# Reshaping a minibinder against a Bradyrhizobium DUF309 protein

The binder covers a surface of helices and loops on a DUF309 domain-containing protein from Bradyrhizobium, where aromatic and aliphatic side chains lie among acidic and basic ones.

Target sequence: MEGLRGPLPHLRYGLALNDRGYFWESQEVLEAVWAAAPQGGRERILLRACIQIANANLRLRMQKAHSAARLFGDALGELRSLTSRKAAPAGDGFVESFPIPALTALLQAKLGRPQLSKADWIAISAIVRS

The starting 85-residue minibinder: SEELEEVEEIKRRFKREGRKSRKGFINFLRDHPELVEIFFSNLDGESLEEILEILEKLDEESLEAIIDDMEHFLDYMEERLEKNQ

Folding the sequences together gives this model.
Amino acid sequence: MEGLRGPLPHLRYGLALNDRGYFWESQEVLEAVWAAAPQGGRERILLRACIQIANANLRLRMQKAHSAARLFGDALGELRSLTSRKAAPAGDGFVESFPIPALTALLQAKLGRPQLSKADWIAISAIVRS
Amino acid sequence: SEELEEVEEIKRRFKREGRKSRKGFINFLRDHPELVEIFFSNLDGESLEEILEILEKLDEESLEAIIDDMEHFLDYMEERLEKNQ
């Protein structure tokens, strides 16, 4: 295993990094989880949405609000594709237990604001824990 | 290991100059463009100079948060590599 990235069970750690404000490190950890997930699976779609949110949070910090809004929109699209697909409830691993509707609603609320600022970053791990 | 020694050297350079000031951080990144590629180029294909210009003009609170993020990542890399010894 390459020393820069951990094994698959780092999902919760990667989400917690985002919520602690380590947006770049969160992306790196979540990308490793993404790479280990089944190709073509719903897990990769969900992980891409989380990575896009962490990336958007970094963009907000760098005062690139337009780019951040685009990334939030991309993440919203990914989450909507998950909720429109039929899936076996027991077969999706972490997707089945993930609070997709709550995260979707938060993304939609942020995109409804007239202008985003760095204060509009999205915490993900807090939603998962609730 | 050779990877661990590389991370330790990067951390020493970061602590000596990169963590100390905005100018120090920008100079550190000029000397380590591979970190800029890793940290920032995925965002919109910005060049090294475009990234550095953004960091030069960034408010102090946001810049400090980015520096902390990079420091935490370097610590993470070091811990991972130490566990592989």

All structures and binding effects here are computed, and only experiments could confirm them. Each mutant carries a substitution in the binder and is compared with the working design, the best so far.

## Y76I

Binder Tyr76, in helix 5, rests against target Tyr13, Glu25 and Val29. Can isoleucine stand in?

The substitution is expected to reduce affinity greatly. Ile76 only grazes Tyr13 and Glu25, and binder Asp69 stops packing against target Trp24. A short, purely nonpolar side chain may suit this partly polar patch poorly.

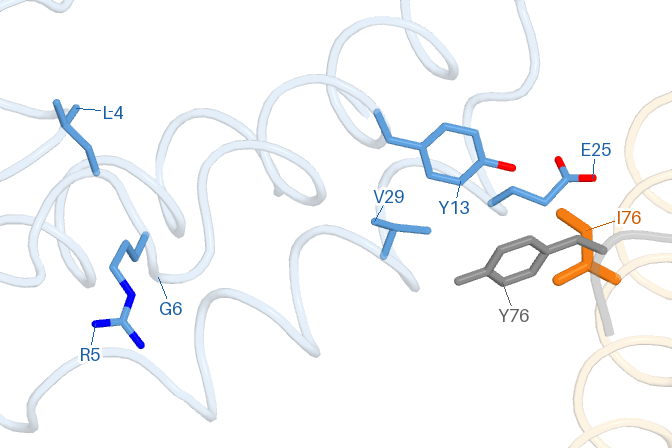
Y76I with target Tyr13, Glu25 and Val29, showing the old side chain in gray, the new in orange and the target's residues in blue. These views use one predicted model apiece and draw its polar contacts as dashes; the text goes by what most predictions agree on, which may be fewer bonds.

## D59A

From a loop, binder Asp59 hydrogen-bonds to target Gln63 and forms a salt bridge with Lys118. What happens with alanine?

A large reduction in affinity is expected. The mutant cannot be placed reliably on the target, perhaps because a methyl group supports neither interaction.

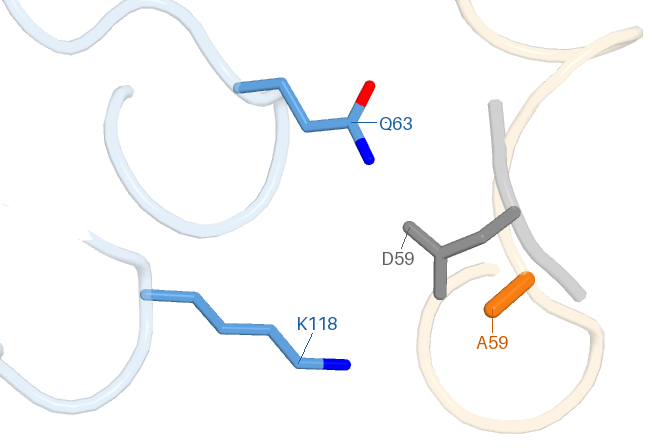
D59A with target Gln63 and Lys118.

## H72N

Binder His72, in helix 5, lies against target Tyr22 and Glu25 and hydrogen-bonds to the latter. How does asparagine compare?

It is expected to reduce affinity. Asn72 keeps Tyr22 but loses Glu25, probably for lack of reach. Binder Phe73 also parts from Glu25, and binder Tyr76 from target Tyr13.

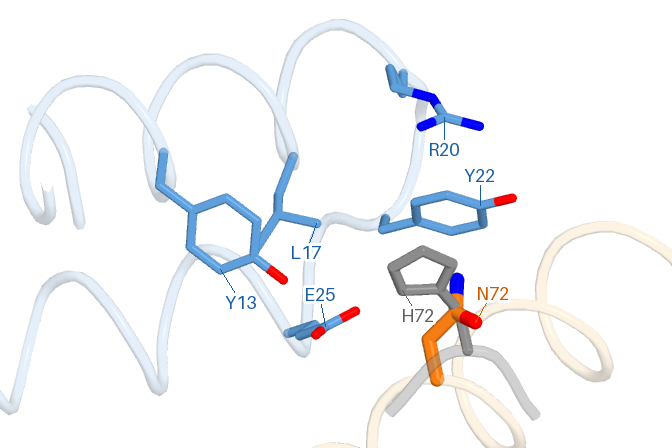
H72N with target Tyr13, Tyr22 and Glu25.

## D59N

Can an amide replace binder Asp59 in its contacts with target Gln63 and Lys118?

Affinity is expected to fall sharply, and again no dependable binding arrangement emerges. Asparagine retains aspartate's size and can hydrogen-bond, so together with alanine it points to a need for the negative charge.

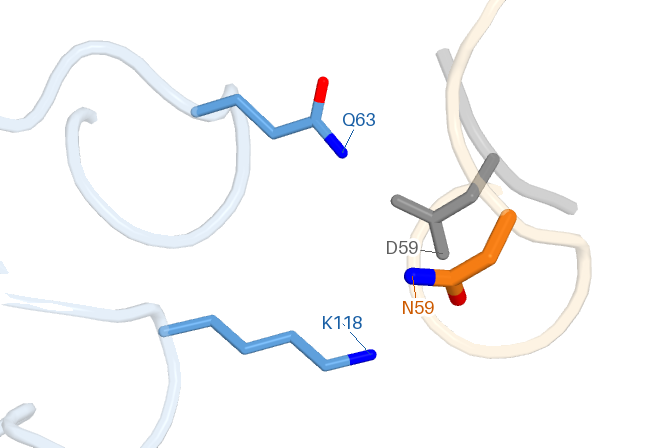
D59N with target Gln63 and Lys118.

## L58E

Binder Leu58, a loop residue, nestles against target Met62 and Gln63. What does glutamate do here?

It is expected to reduce affinity severely. The mutant's position on the target becomes uncertain; stripping water from a carboxylate beside methionine is probably costly.

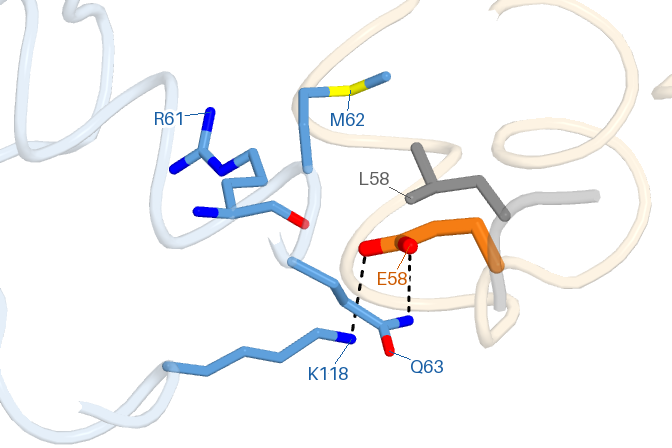
L58E with target Met62 and Gln63.

## E61Y

Early in helix 5, binder Glu61 forms a salt bridge with target Lys118. How does tyrosine fare?

The expected loss of affinity is large. Tyr61 finds no lasting partner, and removing the charge pair is the likely cause. Binder Asn42 gains a hydrogen bond to target Gln27, but binder Phe73 and Tyr76 lose contact with target Glu25 and Tyr13, respectively.

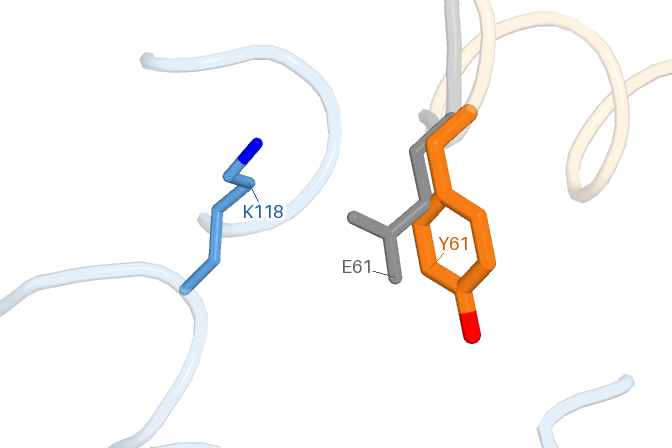
E61Y with target Lys118.

## E46W

Binder Glu46 makes salt bridges from its loop to target Arg59 and Lys64. Would tryptophan serve?

This mutant is expected to have much lower affinity. Trp46 leans on target Met62 and Lys64, the binder shifts, and its Phe73 leaves target Glu25. Nonpolar bulk seems a poor exchange for charge pairing at this basic patch.

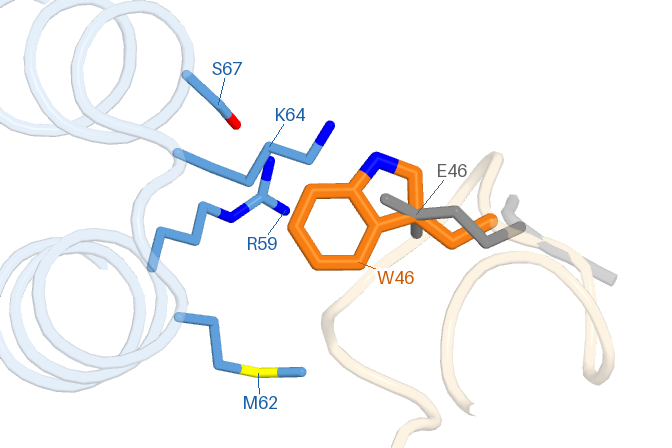
E46W with target Arg59, Met62, Lys64 and Ser67.

## I66V

Binder Ile66, in helix 5, sits against target Arg61. What follows from trimming it to valine?

Reduced affinity is expected. Val66 still touches Arg61, and binder His72 gains a hydrogen bond to target Tyr22. However, binder His72 and Phe73 lose packing against target Glu25, as does binder Tyr76 against Tyr13. The smaller side chain may reseat the helix.

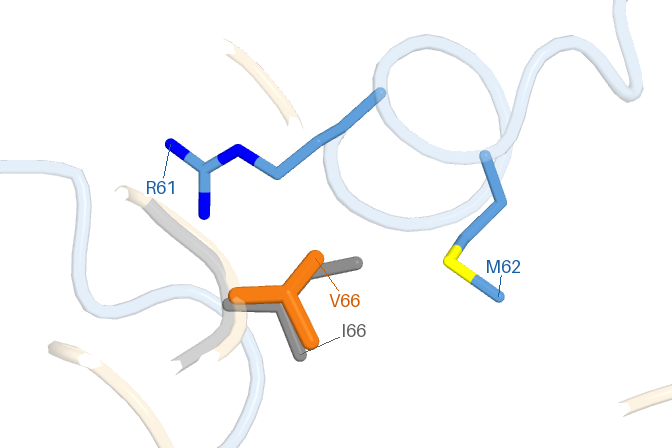
I66V with target Arg61 and Met62.

## Y76T

Binder Tyr76 still contacts target Tyr13, Glu25 and Val29. What about threonine?

Affinity is expected to stay about the same, so the working design keeps tyrosine. Thr76 gives up the ring's packing but hydrogen-bonds to Glu25. That bond, which isoleucine cannot make, may be what compensates.

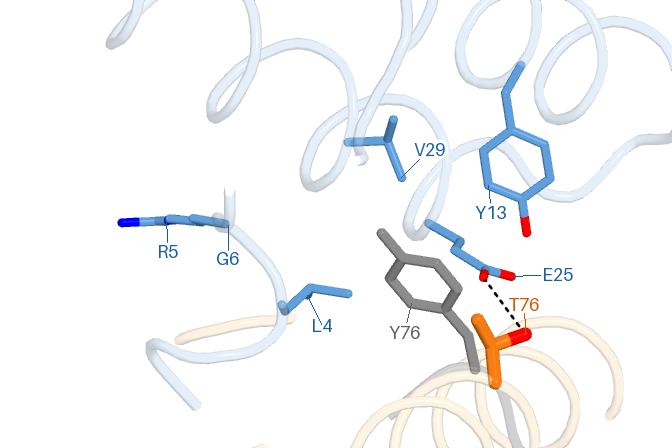
Y76T with target Tyr13, Glu25 and Val29.

## I38M

In helix 3, binder Ile38 meets target Trp24 through packing and a backbone hydrogen bond. How does unbranched methionine compare?

The substitution is expected to enhance affinity, and it enters the working design. Met38 only brushes Trp24 and Glu28, so the contacts do not explain the gain.

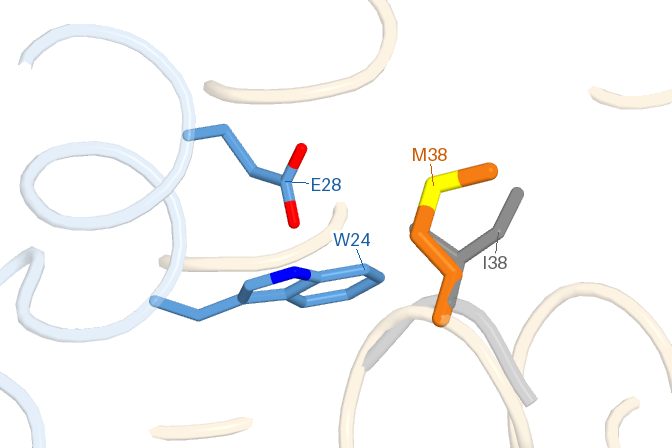
I38M with target Trp24 and Glu28.

## F73M

Binder Phe73, in helix 5, now presses against target Trp24 and Glu28. What if methionine replaces the ring?

Enhanced affinity is expected, and F73M joins I38M in the working design. Met73 touches only Trp24, while binder Met70 loses Trp24 and binder Tyr76 loses target Val29. A flexible chain may fit the indole ring more comfortably, though the contacts alone show no advantage.

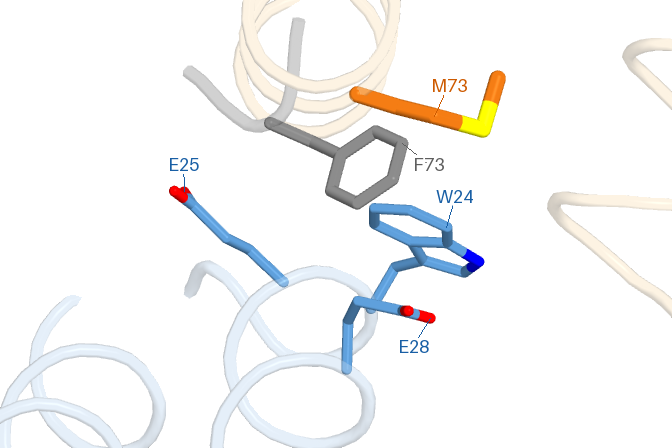
F73M with target Trp24, Glu25 and Glu28.

## R30K

Binder Arg30, in helix 2, has no persistent contact with the target. Does lysine make a difference?

Expected affinity is essentially unchanged, and arginine stays. Lys30 preserves the charge and likewise lies away from the interface.

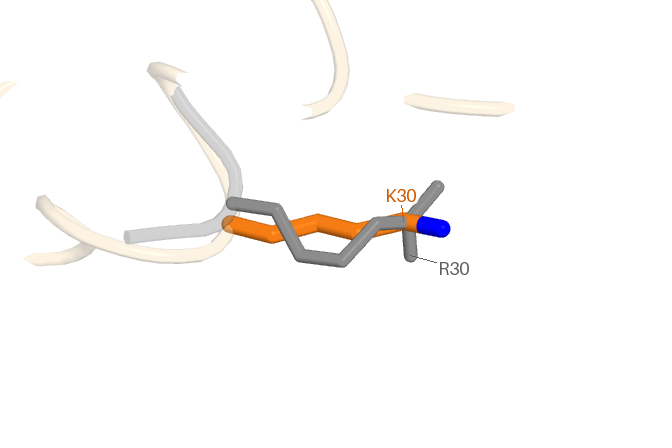
R30K, with no target residue near enough to draw.

## K83E

Near the end of helix 5, binder Lys83 has no regular partner on the target. What does reversing its charge do?

Little change in affinity is expected, so lysine remains. Glu83 finds no partner either, which probably makes the charge unimportant here.

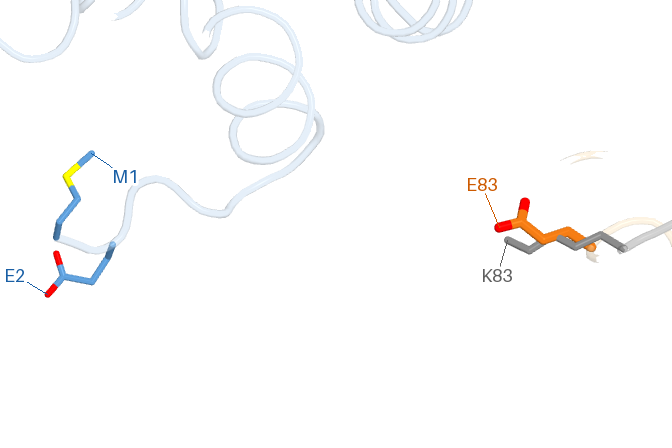
K83E with target Met1 and Glu2.

## E79S

Binder Glu79, also in helix 5, makes no sustained target contact. How does a small, neutral serine behave?

It is expected to leave affinity much as it is, and is not adopted. Ser79 also stays unengaged, suggesting that this position lies beyond the binding face.

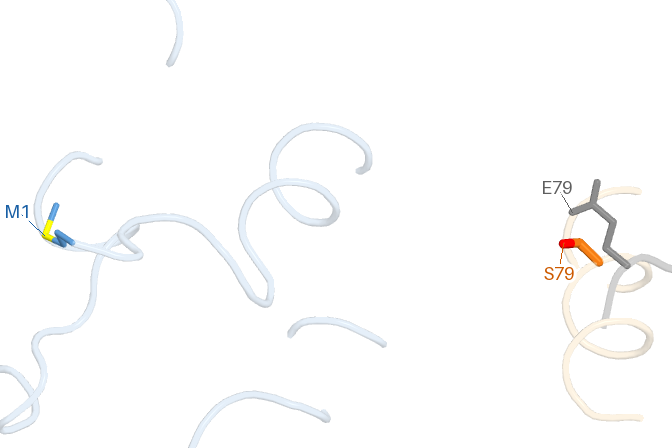
E79S with target Met1.

## H72W

Binder His72 lies against target Tyr22 and Glu25, with a hydrogen bond to Glu25. What happens with a larger ring?

Tryptophan is expected to reduce affinity substantially. Trp72 touches both residues and adds target Leu17, and binder Asp69 no longer sits near the like charge of Glu25. Yet the hydrogen bond disappears, as with asparagine, suggesting that it matters more than extra surface.

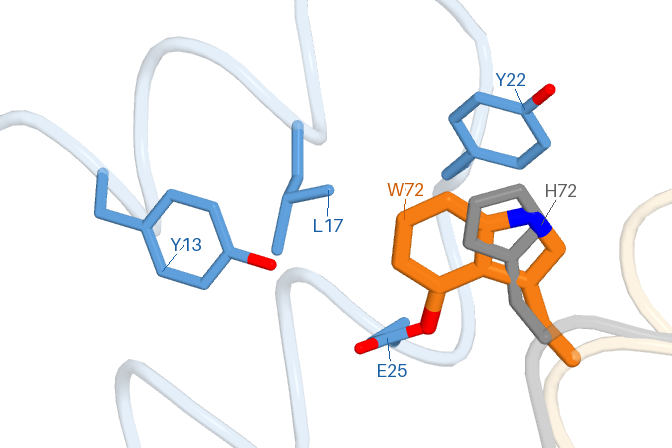
H72W with target Leu17, Tyr22 and Glu25.

## D69E

Binder Asp69, in helix 5, contacts target Tyr22 and Trp24 and hydrogen-bonds to the backbone of Phe23, Trp24 and Glu25, close to Glu25's negative charge. What does an extra methylene change?

The longer acid is expected to enhance affinity and becomes part of the working design. Glu69 lies along target Gly21, Tyr22 and Phe23, keeps the backbone bonds to Phe23 and Trp24, and forms a salt bridge with Arg61. Trading a nearby like charge for an opposite one probably helps.

Elsewhere, binder Met38 settles against Trp24, binder Asp44 pairs with target Lys64, and binder His72 gains a hydrogen bond to Tyr22 while losing packing against Glu25.

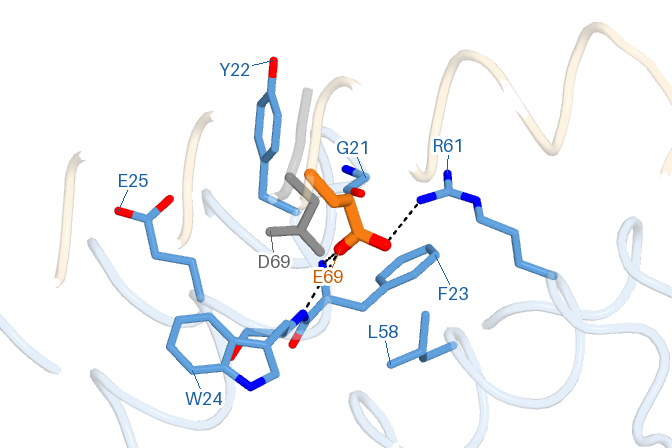
D69E with target Gly21, Tyr22, Phe23, Trp24, Glu25 and Arg61.

## F39V

Binder Phe39, in helix 3, touches target Trp24 and Leu58. Is valine enough?

A steep drop in affinity is expected. Val39 keeps Trp24 but not Leu58, probably leaving a hydrophobic gap. Binder Glu69 gains contacts with target Trp24 and Glu25, but binder Ile66 loses target Met62, His72 its hydrogen bond to target Tyr22, and Tyr76 its contact with Trp24.

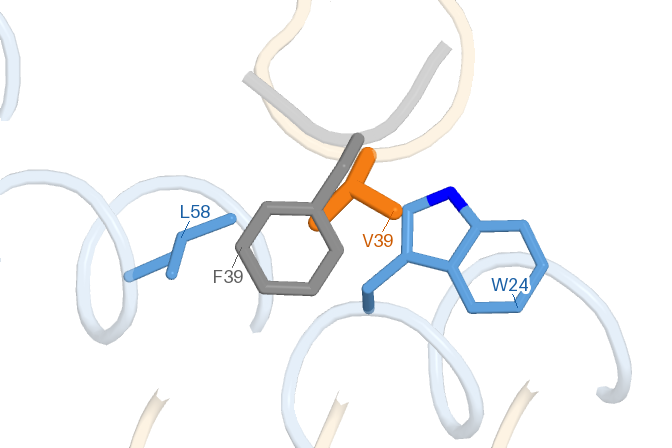
F39V with target Trp24 and Leu58.

## M73L

Binder Met73 rests on target Trp24. Can leucine do the same job?

Leucine is expected to reduce affinity, so methionine stays. Leu73 still touches Trp24, and the contacts leave the difference unexplained. Possibly an unbranched chain adapts here better than either leucine or phenylalanine.

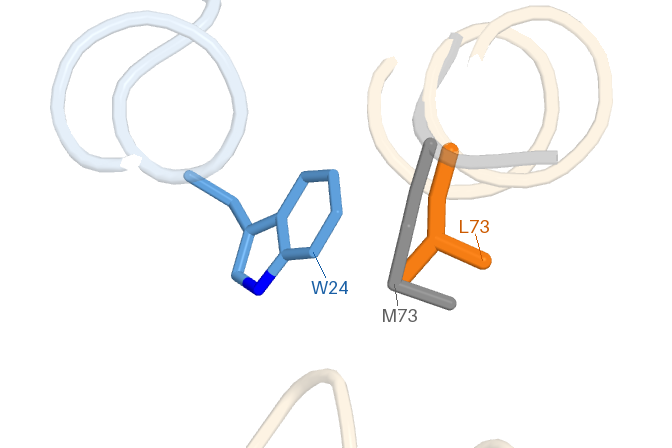
M73L with target Trp24.

## What this target wants

The best design combines I38M, F73M and D69E. Its interface is modelled with confidence, and its affinity is expected to be far above that of the starting design.

Final sequence: SEELEEVEEIKRRFKREGRKSRKGFINFLRDHPELVEMFFSNLDGESLEEILEILEKLDEESLEAIIDEMEHMLDYMEERLEKNQ

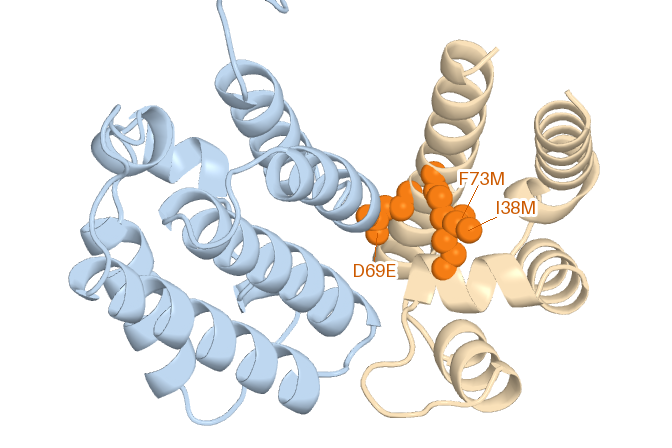
The final complex, with the target in pale blue, the binder in pale orange and the substituted side chains as orange spheres.

The predictions favor hydrophobic cover for target Trp24, with methionine at binder positions 38 and 73 and a phenylalanine at 39 that also reaches target Leu58. Near target Arg61, Met62 and Gln63, they favor keeping binder Leu58 and Ile66.

Acids suit the target's basic residues: binder Glu46 for Lys64, Asp59 and Glu61 for Lys118, and Glu69, which is long enough to reach Arg61 while bonding to the target's backbone. Beside target Glu25, histidine is preferred at binder position 72, and either tyrosine or threonine serves at 76. Binder positions 30, 79 and 83 tolerate the substitutions tried.

The computed results argue against neutralizing those interface acids, charging binder position 58, shrinking 39 or 66, placing leucine at 73 or isoleucine at 76, and giving up the hydrogen bond from His72 to target Glu25.